The target is DUF3343 domain-containing protein, from Tissierellia; the sequence shown may be one domain of it.

Target sequence: MEFDCIITFDTMSYVLKFEKVLKQNNIKVQLKPVPREFSSSCGTCGAIYSEDLEKALSICKSEKIRYDEIFQLNK

Starting binder, the first baseline: SREERFKRRMGEVIEDHVAAVAATGERARYKAELRRRVEAVARDFGLSERQIAFILEEVFVFTENPADNPGLSPAFSQFLLRNLLNQLARELNQ

Backbone model:
């Protein structure tokens, strides 16, 4: 299954911390270039499964990782 | 340009550090040297102590949390470094 949820961040620091803490919590995540449609954000984003979004955001809150925007790519 | 010179110098510092850690496996050993070189570059470009602290944090997170993507390629690794350097260079315009 392909990742269908993208989370963007203001800095490389936040996206790297995001990847690290999600992996520590056994959540599958992949760093990707932000799609051209969203070129105004940090150039790197985190891709996850939509089913993990609620848990991922909870972890961001507890770890004080500030995210920017969330895009769900469901069709 | 001033921005490109900054990125070139900072990029060299970060790449030298990554290579040293890869060759030895000793991250903590090289951290003081990394800090010193990052500070020196930032000061040469006239950045403030607040800006230096920001840049240090970003560089430390970058070097201490290497991306662990399945299929991470050299091209993607260079993309990540380029994005970091672009972000850091924004401080030149403050």

Every structure and every verdict on binding here comes from computational prediction; nothing was measured in a laboratory.

### Candidate 1: valine 61 to phenylalanine

Thinking about valine 61 to phenylalanine for the binder: is it worth it? Probably not; binding is predicted to fall. Val61 sits in the binder's third helix, where it rests against the target's Ser13 and the carbon chain of the target's Lys17. With phenylalanine there, the model no longer places the interface with confidence, so the new contacts can't be read. A likely reason is size: phenylalanine is much bulkier than valine, and the space may be tight. The baseline keeps its valine.

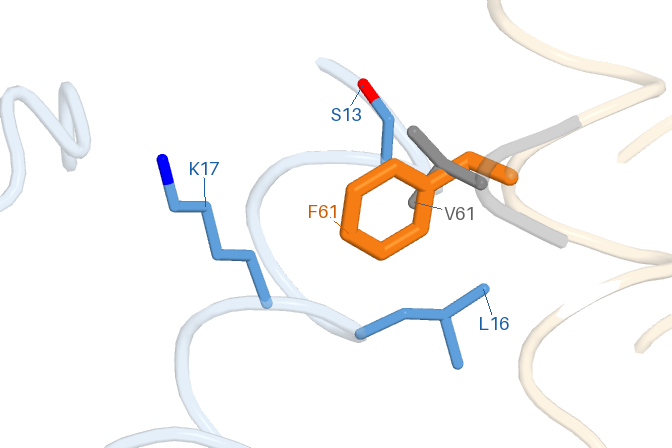
Valine 61 to phenylalanine, with the old side chain in gray, the new one in orange and the target's Ser13, Leu16 and Lys17 in blue. Here and below, any dashes link polar atoms that lie close in one sampled model; the text counts only contacts that most of the models share.

### Candidate 2: phenylalanine 76 to glutamine

Does phenylalanine 76 to glutamine render the binder less effective at binding the target? Yes, less effective, according to the prediction. Phe76, in the binder's fourth helix, lies against the target's Leu31, Lys32 and Pro33, a largely greasy patch on a strand. Glutamine's contacts are unknown, because the modelled complex is too uncertain to interpret. The probable trouble is polarity: glutamine would give up an oily surface for an amide that prefers water. Phe76 stays in the baseline.

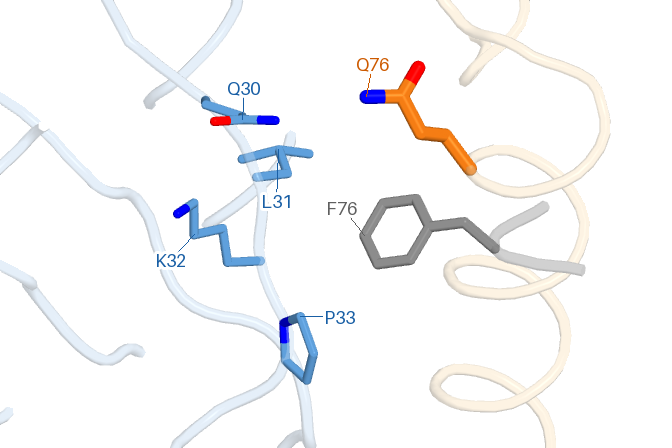
Phenylalanine 76 to glutamine, shown with the target's Gln30, Leu31, Lys32 and Pro33.

### Candidate 3: glutamate 58 to aspartate

How does glutamate 58 to aspartate change affinity for the target? It probably lowers it. Glu58 is a third-helix residue whose side chain hydrogen-bonds to the backbone of the target's Ser13 and also rests against that serine. Aspartate keeps the negative charge but is one carbon shorter, so it may not reach as well. That remains an inference, since the prediction offers no trustworthy placement for the aspartate. The baseline is unchanged.

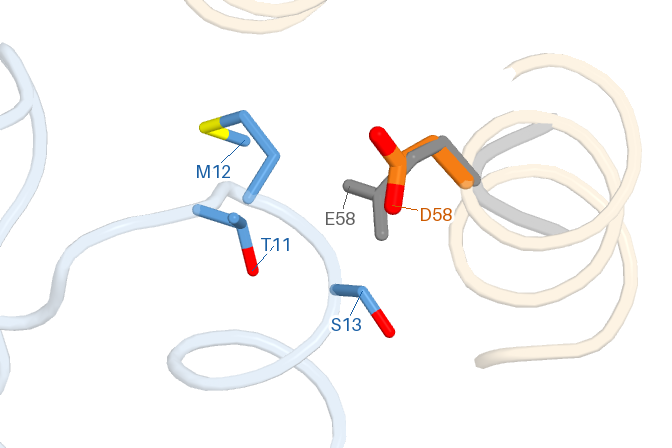
Glutamate 58 to aspartate, laid onto the baseline's pose, with the target's Thr11, Met12 and Ser13.

### Candidate 4: valine 61 to isoleucine, phenylalanine 62 to isoleucine

I'd be much obliged if you could tell me whether valine 61 to isoleucine, together with phenylalanine 62 to isoleucine, improves the affinity of this binder for the target. No, affinity is predicted to drop. In the baseline, Val61 touches the target's Ser13 and Lys17, while its neighbour Phe62 covers the target's Met12 and Leu16. Both replacements are still oily, so lost greasiness is not the issue. Isoleucine is larger than valine and smaller than phenylalanine, so one site may be overfilled, the other underfilled, or both. The pair can't be separated, and its interface is not modelled confidently. Neither mutation is kept.

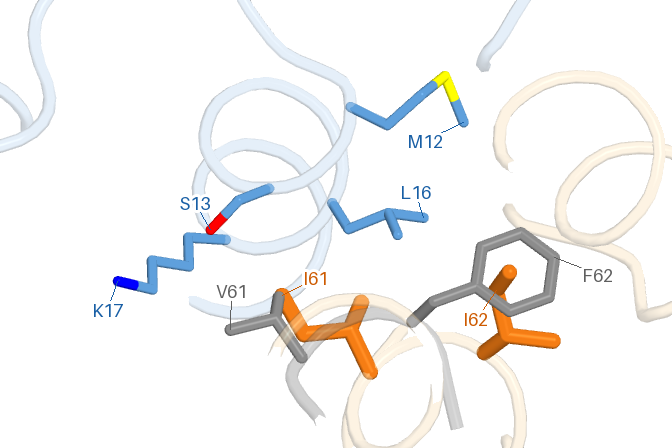
Valine 61 to isoleucine and phenylalanine 62 to isoleucine, laid onto the baseline's pose, with the target's Met12, Ser13, Leu16 and Lys17.

### Candidate 5: glutamate 57 to lysine, leucine 80 to phenylalanine

Are glutamate 57 to lysine and leucine 80 to phenylalanine worth making together? Probably not; the predicted binding falls. Glu57, in the third helix, forms a salt bridge with the target's Lys17. A lysine there would set positive against positive, a plausible source of harm. Leu80, in the fourth helix, nestles against the target's Met12 and Thr44, and phenylalanine is a wider fit. Since the two came together, neither can take the blame alone, and no reliable new contacts emerge. Both positions revert.

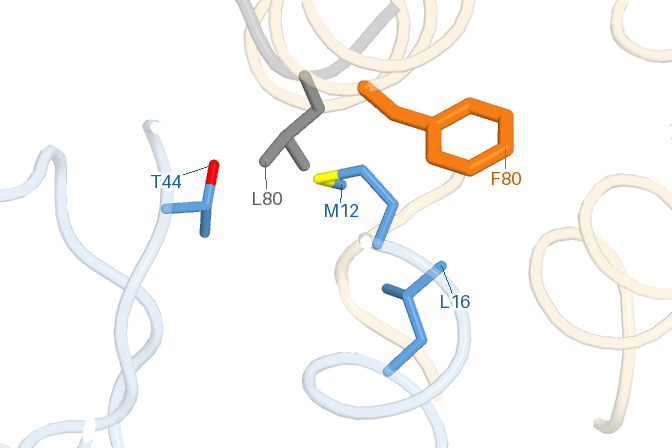
Leucine 80 to phenylalanine, laid onto the baseline's pose, with the target's Met12, Leu16 and Thr44.

### Candidate 6: valine 61 to tryptophan, aspartate 68 to valine

Do valine 61 to tryptophan and aspartate 68 to valine leave the binder less effective at binding the target? Yes, less effective, in the model's estimate. The first puts the largest natural side chain where Val61 meets the target's Ser13 and Lys17. The second removes an acid that forms a salt bridge with the target's Lys23; valine has no charge to replace it. Either change could hurt, but the pair hides their shares, and the resulting pose is too doubtful to help. The baseline carries on as before.

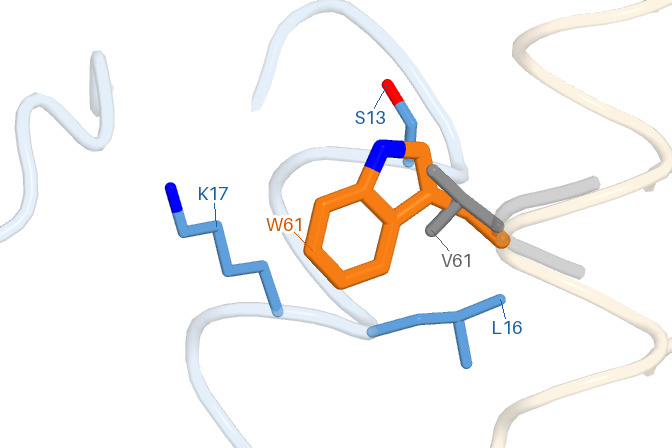
Valine 61 to tryptophan, with the target's Ser13, Leu16 and Lys17.

### Candidate 7: arginine 5 to glutamate

How does arginine 5 to glutamate change affinity for the target? It probably raises it. Yet residue 5, in the binder's first helix, has no steady contact with the target either before or after. The differences lie elsewhere: the binder's Phe54 now meets the target's Thr11, and Asn83 gains a hydrogen bond to the backbone of Gly43. In exchange, Phe76 loses Lys32 and Phe79 loses Gly43. This mixed tally doesn't explain the gain. The mutation reverses a charge, but how that helps from a distance is unclear. Glu5 joins the baseline.

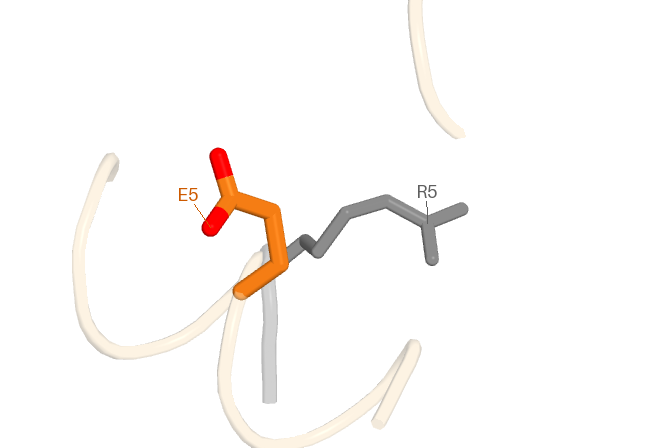
Arginine 5 to glutamate, with no target residue close enough to be drawn.

### Candidate 8: asparagine 93 to serine

Would asparagine 93 to serine improve the affinity of this binder for the target? I'd be obliged for an answer. No, affinity is predicted to drop, and by a wide margin. Asn93 lies near the end of the fourth helix and makes no steady contact with the target. Both side chains are small and polar, and the predicted complex becomes too uncertain to read, so the contacts offer no explanation. What it does show is that a residue off the interface can't be assumed neutral. Asn93 remains.

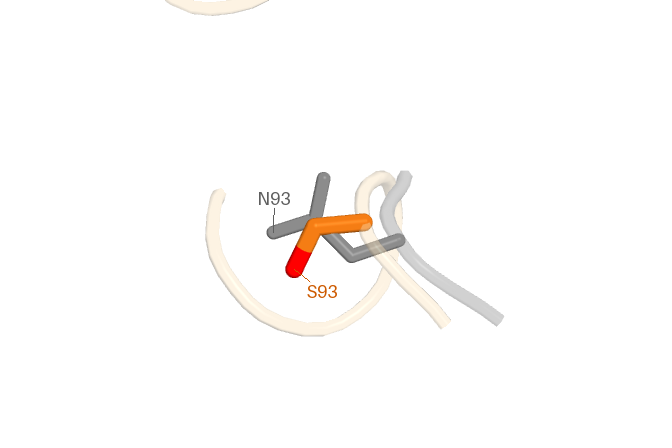
Asparagine 93 to serine, laid onto the baseline's pose, with no target residue close enough to be drawn.

### Candidate 9: glutamate 57 to isoleucine, phenylalanine 62 to leucine

Thinking about glutamate 57 to isoleucine with phenylalanine 62 to leucine: worth it? Probably not; binding is predicted to fall far. Isoleucine can't form the salt bridge that Glu57 makes with the target's Lys17. Leucine stays oily but lacks the broad aromatic ring that Phe62 lays over the target's Met12 and Leu16. Losing the charge pair, the ring or both may matter, and this double mutation can't say which. The variant's own contacts are not settled by the model. Neither change goes forward.

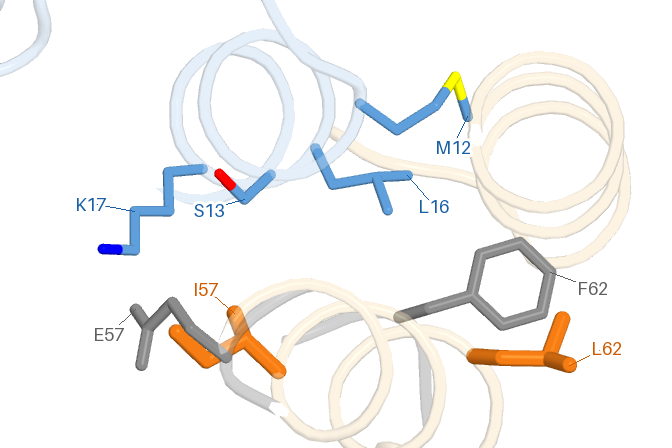
Glutamate 57 to isoleucine and phenylalanine 62 to leucine, laid onto the baseline's pose, with the target's Met12, Ser13, Leu16 and Lys17.

### Candidate 10: leucine 80 to phenylalanine

Does leucine 80 to phenylalanine, now on its own, render the binder less effective at binding the target? Yes, much less effective, by prediction. Leu80 still faces the target's Met12 and Thr44. Here there is no partner mutation to share the blame, so on this baseline the phenylalanine is harmful by itself. Both side chains are oily, which points to size or shape: the flat ring may not fit where leucine does. The interface again lacks a confident model. Leu80 is retained.

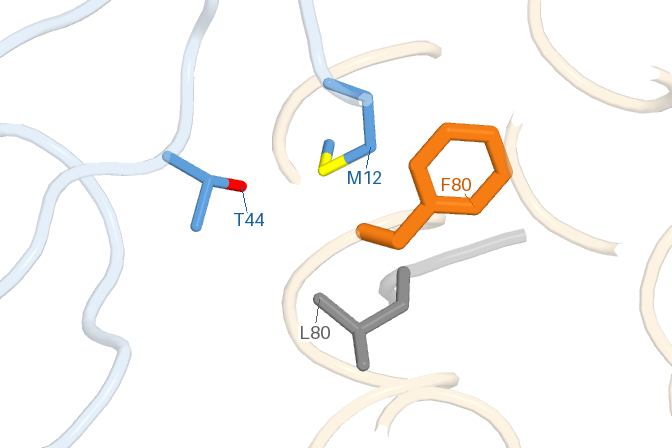
Leucine 80 to phenylalanine, with the target's Met12 and Thr44.

### Candidate 11: asparagine 65 to alanine, leucine 84 to histidine

How do asparagine 65 to alanine and leucine 84 to histidine change affinity for the target? They probably lower it, and sharply. Asn65, in the third helix, hydrogen-bonds to the target's Lys20, which alanine's bare methyl group can't do. Leu84, in the fourth helix, covers the target's Met12, where histidine would be more polar. Each loss is a reasonable suspect, but they arrive together and the new arrangement is not predicted with confidence. The baseline keeps both original residues.

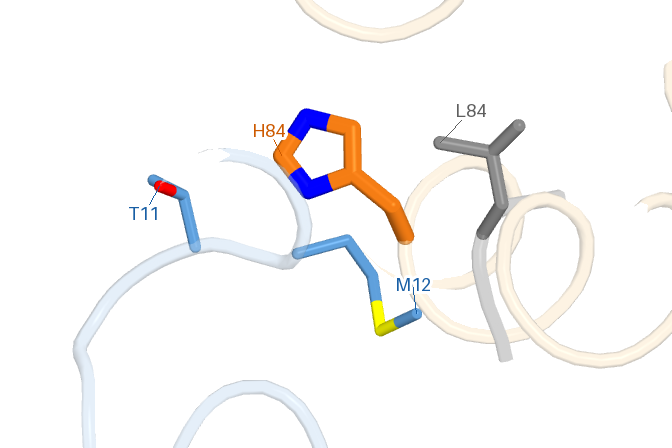
Leucine 84 to histidine, laid onto the baseline's pose, with the target's Thr11 and Met12.

### Candidate 12: asparagine 65 to glutamate

Could you kindly say whether asparagine 65 to glutamate improves the affinity of this binder for the target? No, affinity is predicted to drop. This time the new contacts are visible, and at first sight they look good: Glu65 forms a salt bridge with the target's Lys20 and touches Leu16. Nearby, however, the binder's Asp68 loses its backbone hydrogen bonds to the target's Glu19 and Lys23, along with its packing against Lys23. A second cost may be charge, as the added acid comes into the neighbourhood of the target's own Glu19. One new salt bridge doesn't guarantee a better interface. Asn65 stays for now.

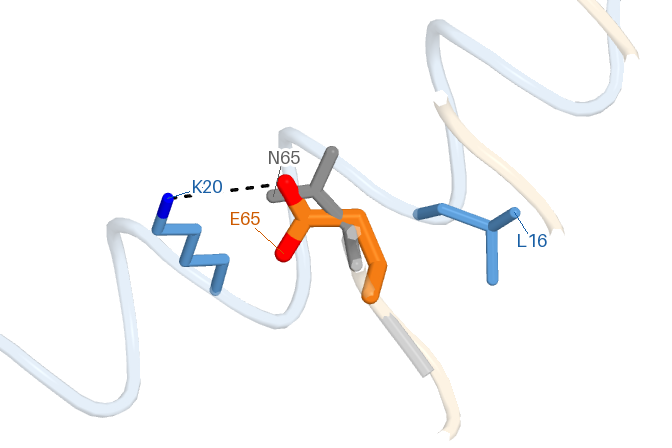
Asparagine 65 to glutamate, with the target's Leu16 and Lys20.

### Candidate 13: leucine 80 to tyrosine

Is leucine 80 to tyrosine worth trying in the binder? Probably not; a large fall in binding is predicted. Tyrosine brings a ring as broad as phenylalanine's and adds a polar hydroxyl, at a site where leucine meets the target's Met12 and Thr44. As with phenylalanine, the bulk of the ring is the likeliest problem, and the hydroxyl offers no evident rescue. The tyrosine's actual contacts can't be trusted from the model. The baseline holds.

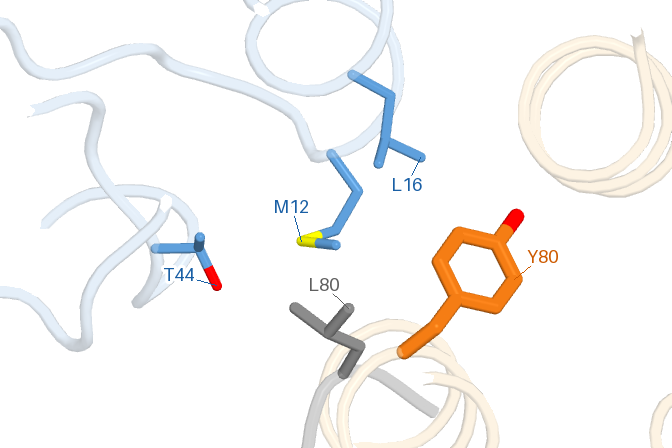
Leucine 80 to tyrosine, laid onto the baseline's pose, with the target's Met12, Leu16 and Thr44.

### Candidate 14: asparagine 65 to histidine

Does asparagine 65 to histidine render the binder less effective at binding the target? No, far more effective, the prediction says. Asn65's hydrogen bond to the target's Lys20 gives way to one from His65 to Glu19, and the histidine also rests on Leu16. Around it, the binder's Asp68 gains a salt bridge with Lys20, and Asn69 a hydrogen bond to Lys23. Asp68 loses the same contacts as it did with glutamate at 65, so those losses alone can't decide the outcome. Histidine probably suits the spot because it offers both a polar group for Glu19 and a ring for Leu16, without adding a negative charge. His65 enters the baseline beside Glu5.

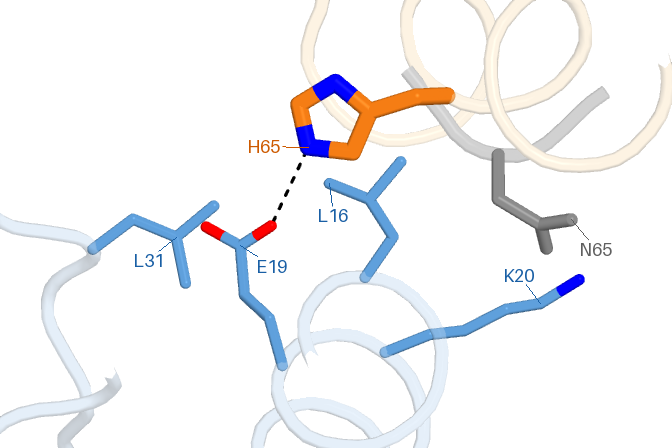
Asparagine 65 to histidine, with the target's Leu16, Glu19, Lys20 and Leu31.

### Candidate 15: leucine 80 to isoleucine

How does leucine 80 to isoleucine change affinity for the target? It probably lowers it by a large amount. In the current baseline, Leu80 contacts the target's Met12. Isoleucine has the same atoms and the same oily character, only branched at a different point, so neither volume nor polarity accounts for the result. Shape is the remaining suspect, though without a confident pose it can't be checked. Leucine remains at 80.

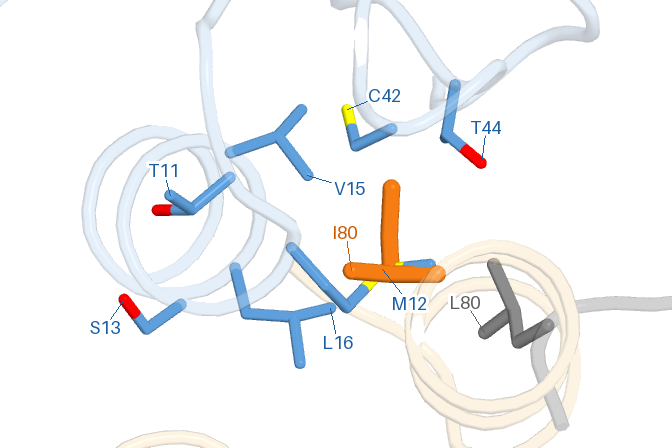
Leucine 80 to isoleucine, laid onto the baseline's pose, with the surrounding target residues, among them Met12, Leu16 and Thr44.

### Candidate 16: leucine 80 to glutamine

Might leucine 80 to glutamine improve the affinity of this binder for the target? No, a large drop in affinity is predicted. Glutamine is roughly leucine's size but carries a polar amide, which is poorly matched to the target's oily Met12. That mismatch probably contributes, although the model gives no dependable view of where the glutamine goes. The baseline is left alone.

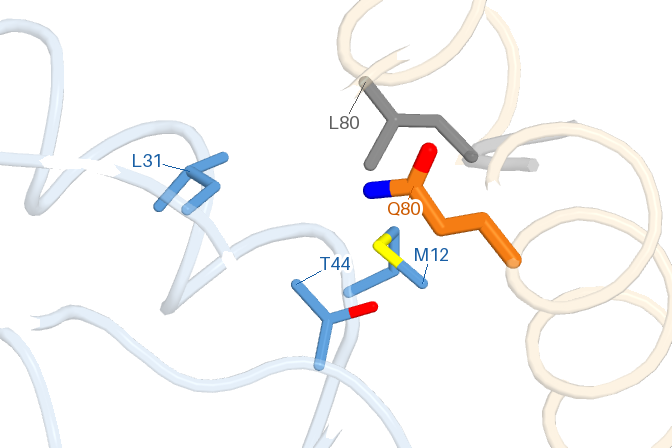
Leucine 80 to glutamine, with the target's Met12, Leu31 and Thr44.

### Candidate 17: phenylalanine 60 to leucine, proline 66 to alanine

Thinking about phenylalanine 60 to leucine and proline 66 to alanine for the binder: worth it? Probably, yes; a gain in binding is predicted. Both residues belong to the third helix, and neither has a steady contact with the target before or after. The only listed change at the interface is a loss, the hydrogen bond from the binder's Asn69 to the target's Lys23, so the contacts don't explain the gain. Alanine generally suits a helix better than proline, which may help the binder hold its shape, but the pair leaves the credit undivided. Leu60 and Ala66 both join the baseline.

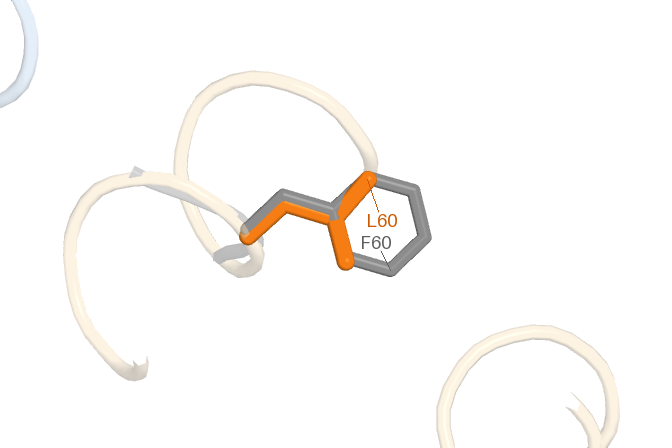
Phenylalanine 60 to leucine, with no target residue close enough to be drawn.

### Candidate 18: phenylalanine 54 to serine, arginine 90 to histidine

Do phenylalanine 54 to serine and arginine 90 to histidine make the binder less effective at binding the target? No; about equally effective, by prediction. Phe54 gives up its contact with the target's Thr11. Arg90 gives up its packing on Ser41 and its hydrogen bond to that residue's backbone. Meanwhile, the binder's Glu58 trades a hydrogen bond to the backbone of Met12 for one to Thr11. These contacts may contribute little, or the two mutations may offset each other. With no gain, neither is adopted.

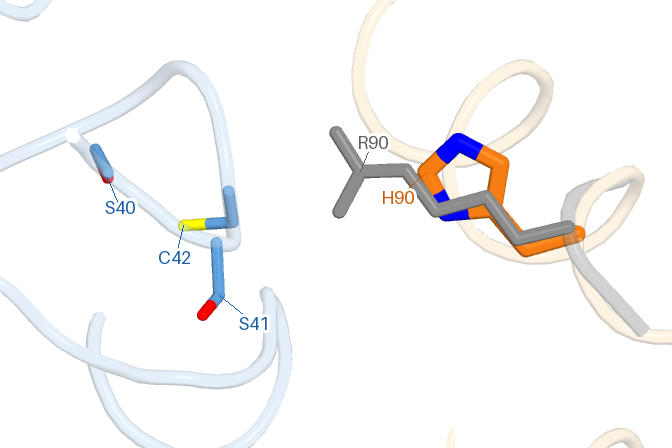
Arginine 90 to histidine, with the target's Ser40, Ser41 and Cys42.

### Candidate 19: phenylalanine 76 to methionine

How does phenylalanine 76 to methionine change affinity for the target? It probably leaves it roughly unchanged. Phe76 rests on the target's Leu31; Met76 makes only marginal contact there. Elsewhere, the binder's Phe79 gains the target's Thr44, while Arg90 loses its packing on Ser41. Methionine is oily, as glutamine is not, which may be why this swap is tolerated at a site where glutamine was predicted to hurt. The baseline keeps Phe76.

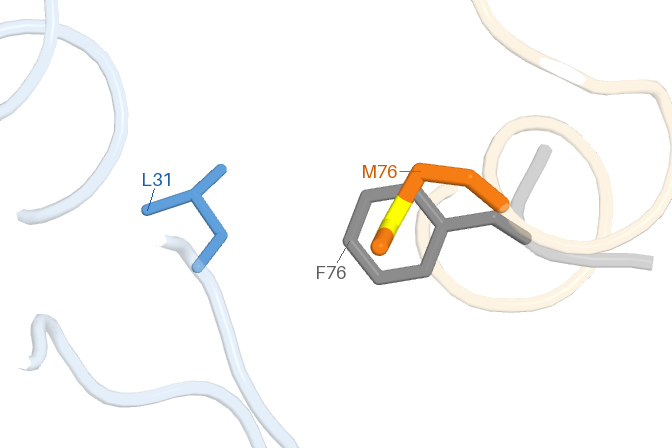
Phenylalanine 76 to methionine, with the target's Leu31.

### The design that remains

The overall best is the last baseline, with four mutations from the start: arginine 5 to glutamate, phenylalanine 60 to leucine, asparagine 65 to histidine and proline 66 to alanine. It is predicted to bind far better than the starting design, through a confidently modelled interface.

Final binder: SREEEFKRRMGEVIEDHVAAVAATGERARYKAELRRRVEAVARDFGLSERQIAFILEEVLVFTEHAADNPGLSPAFSQFLLRNLLNQLARELNQ

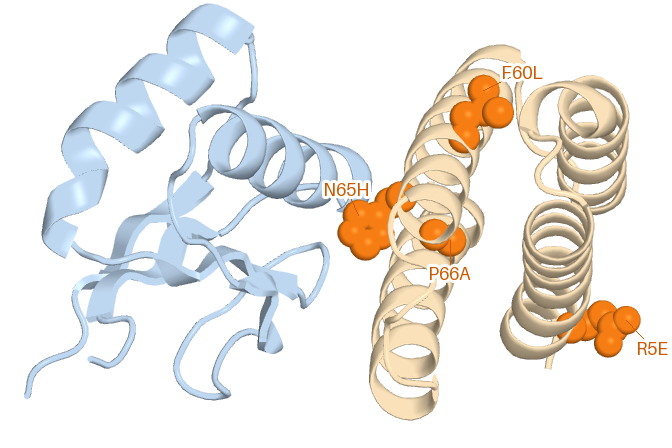
The whole final complex, with the target in pale blue, the binder in pale orange and the side chains that differ from the start as orange spheres.

### What this target wants from a binder

The predictions favor two neighbouring binder helices, the third and fourth, that combine oily contacts with a few well-placed polar ones.

On the third helix, position 65 favors histidine, which reaches the target's Glu19 and Leu16. Glutamate is predicted to be worse there despite its salt bridge to Lys20. Position 58 favors glutamate, which bonds to the backbone of the target's Met12 and Ser13; the shorter aspartate falls behind. Position 61 favors compact valine: phenylalanine alone lowers predicted binding, and the pairs containing isoleucine or tryptophan do too. An acid at 57, facing Lys17, and phenylalanine at 62, over Leu16, also look worth keeping, but their replacements were only tried in pairs.

On the fourth helix, position 80 is the strictest. Phenylalanine, tyrosine, isoleucine and glutamine each cause a large predicted loss on their own. Leu80 is not among the steady contacts of the final model, so its importance may go beyond touching the target. Position 76 favors an oily side chain by Leu31, with methionine about as good as phenylalanine and glutamine worse. Leucine at 84, against Met12, is a sensible choice, though it was tested only alongside another change. Phe54 and Arg90 appear more replaceable, at least together.

The things to avoid are extra bulk at 61, any of the tested substitutes at 80, a polar side chain at 76 and a negative charge at 65. Positions away from the target deserve care as well: changes at 5, and at 60 and 66 together, are predicted to help, while serine at 93 is predicted to do serious harm, and the contacts explain none of these.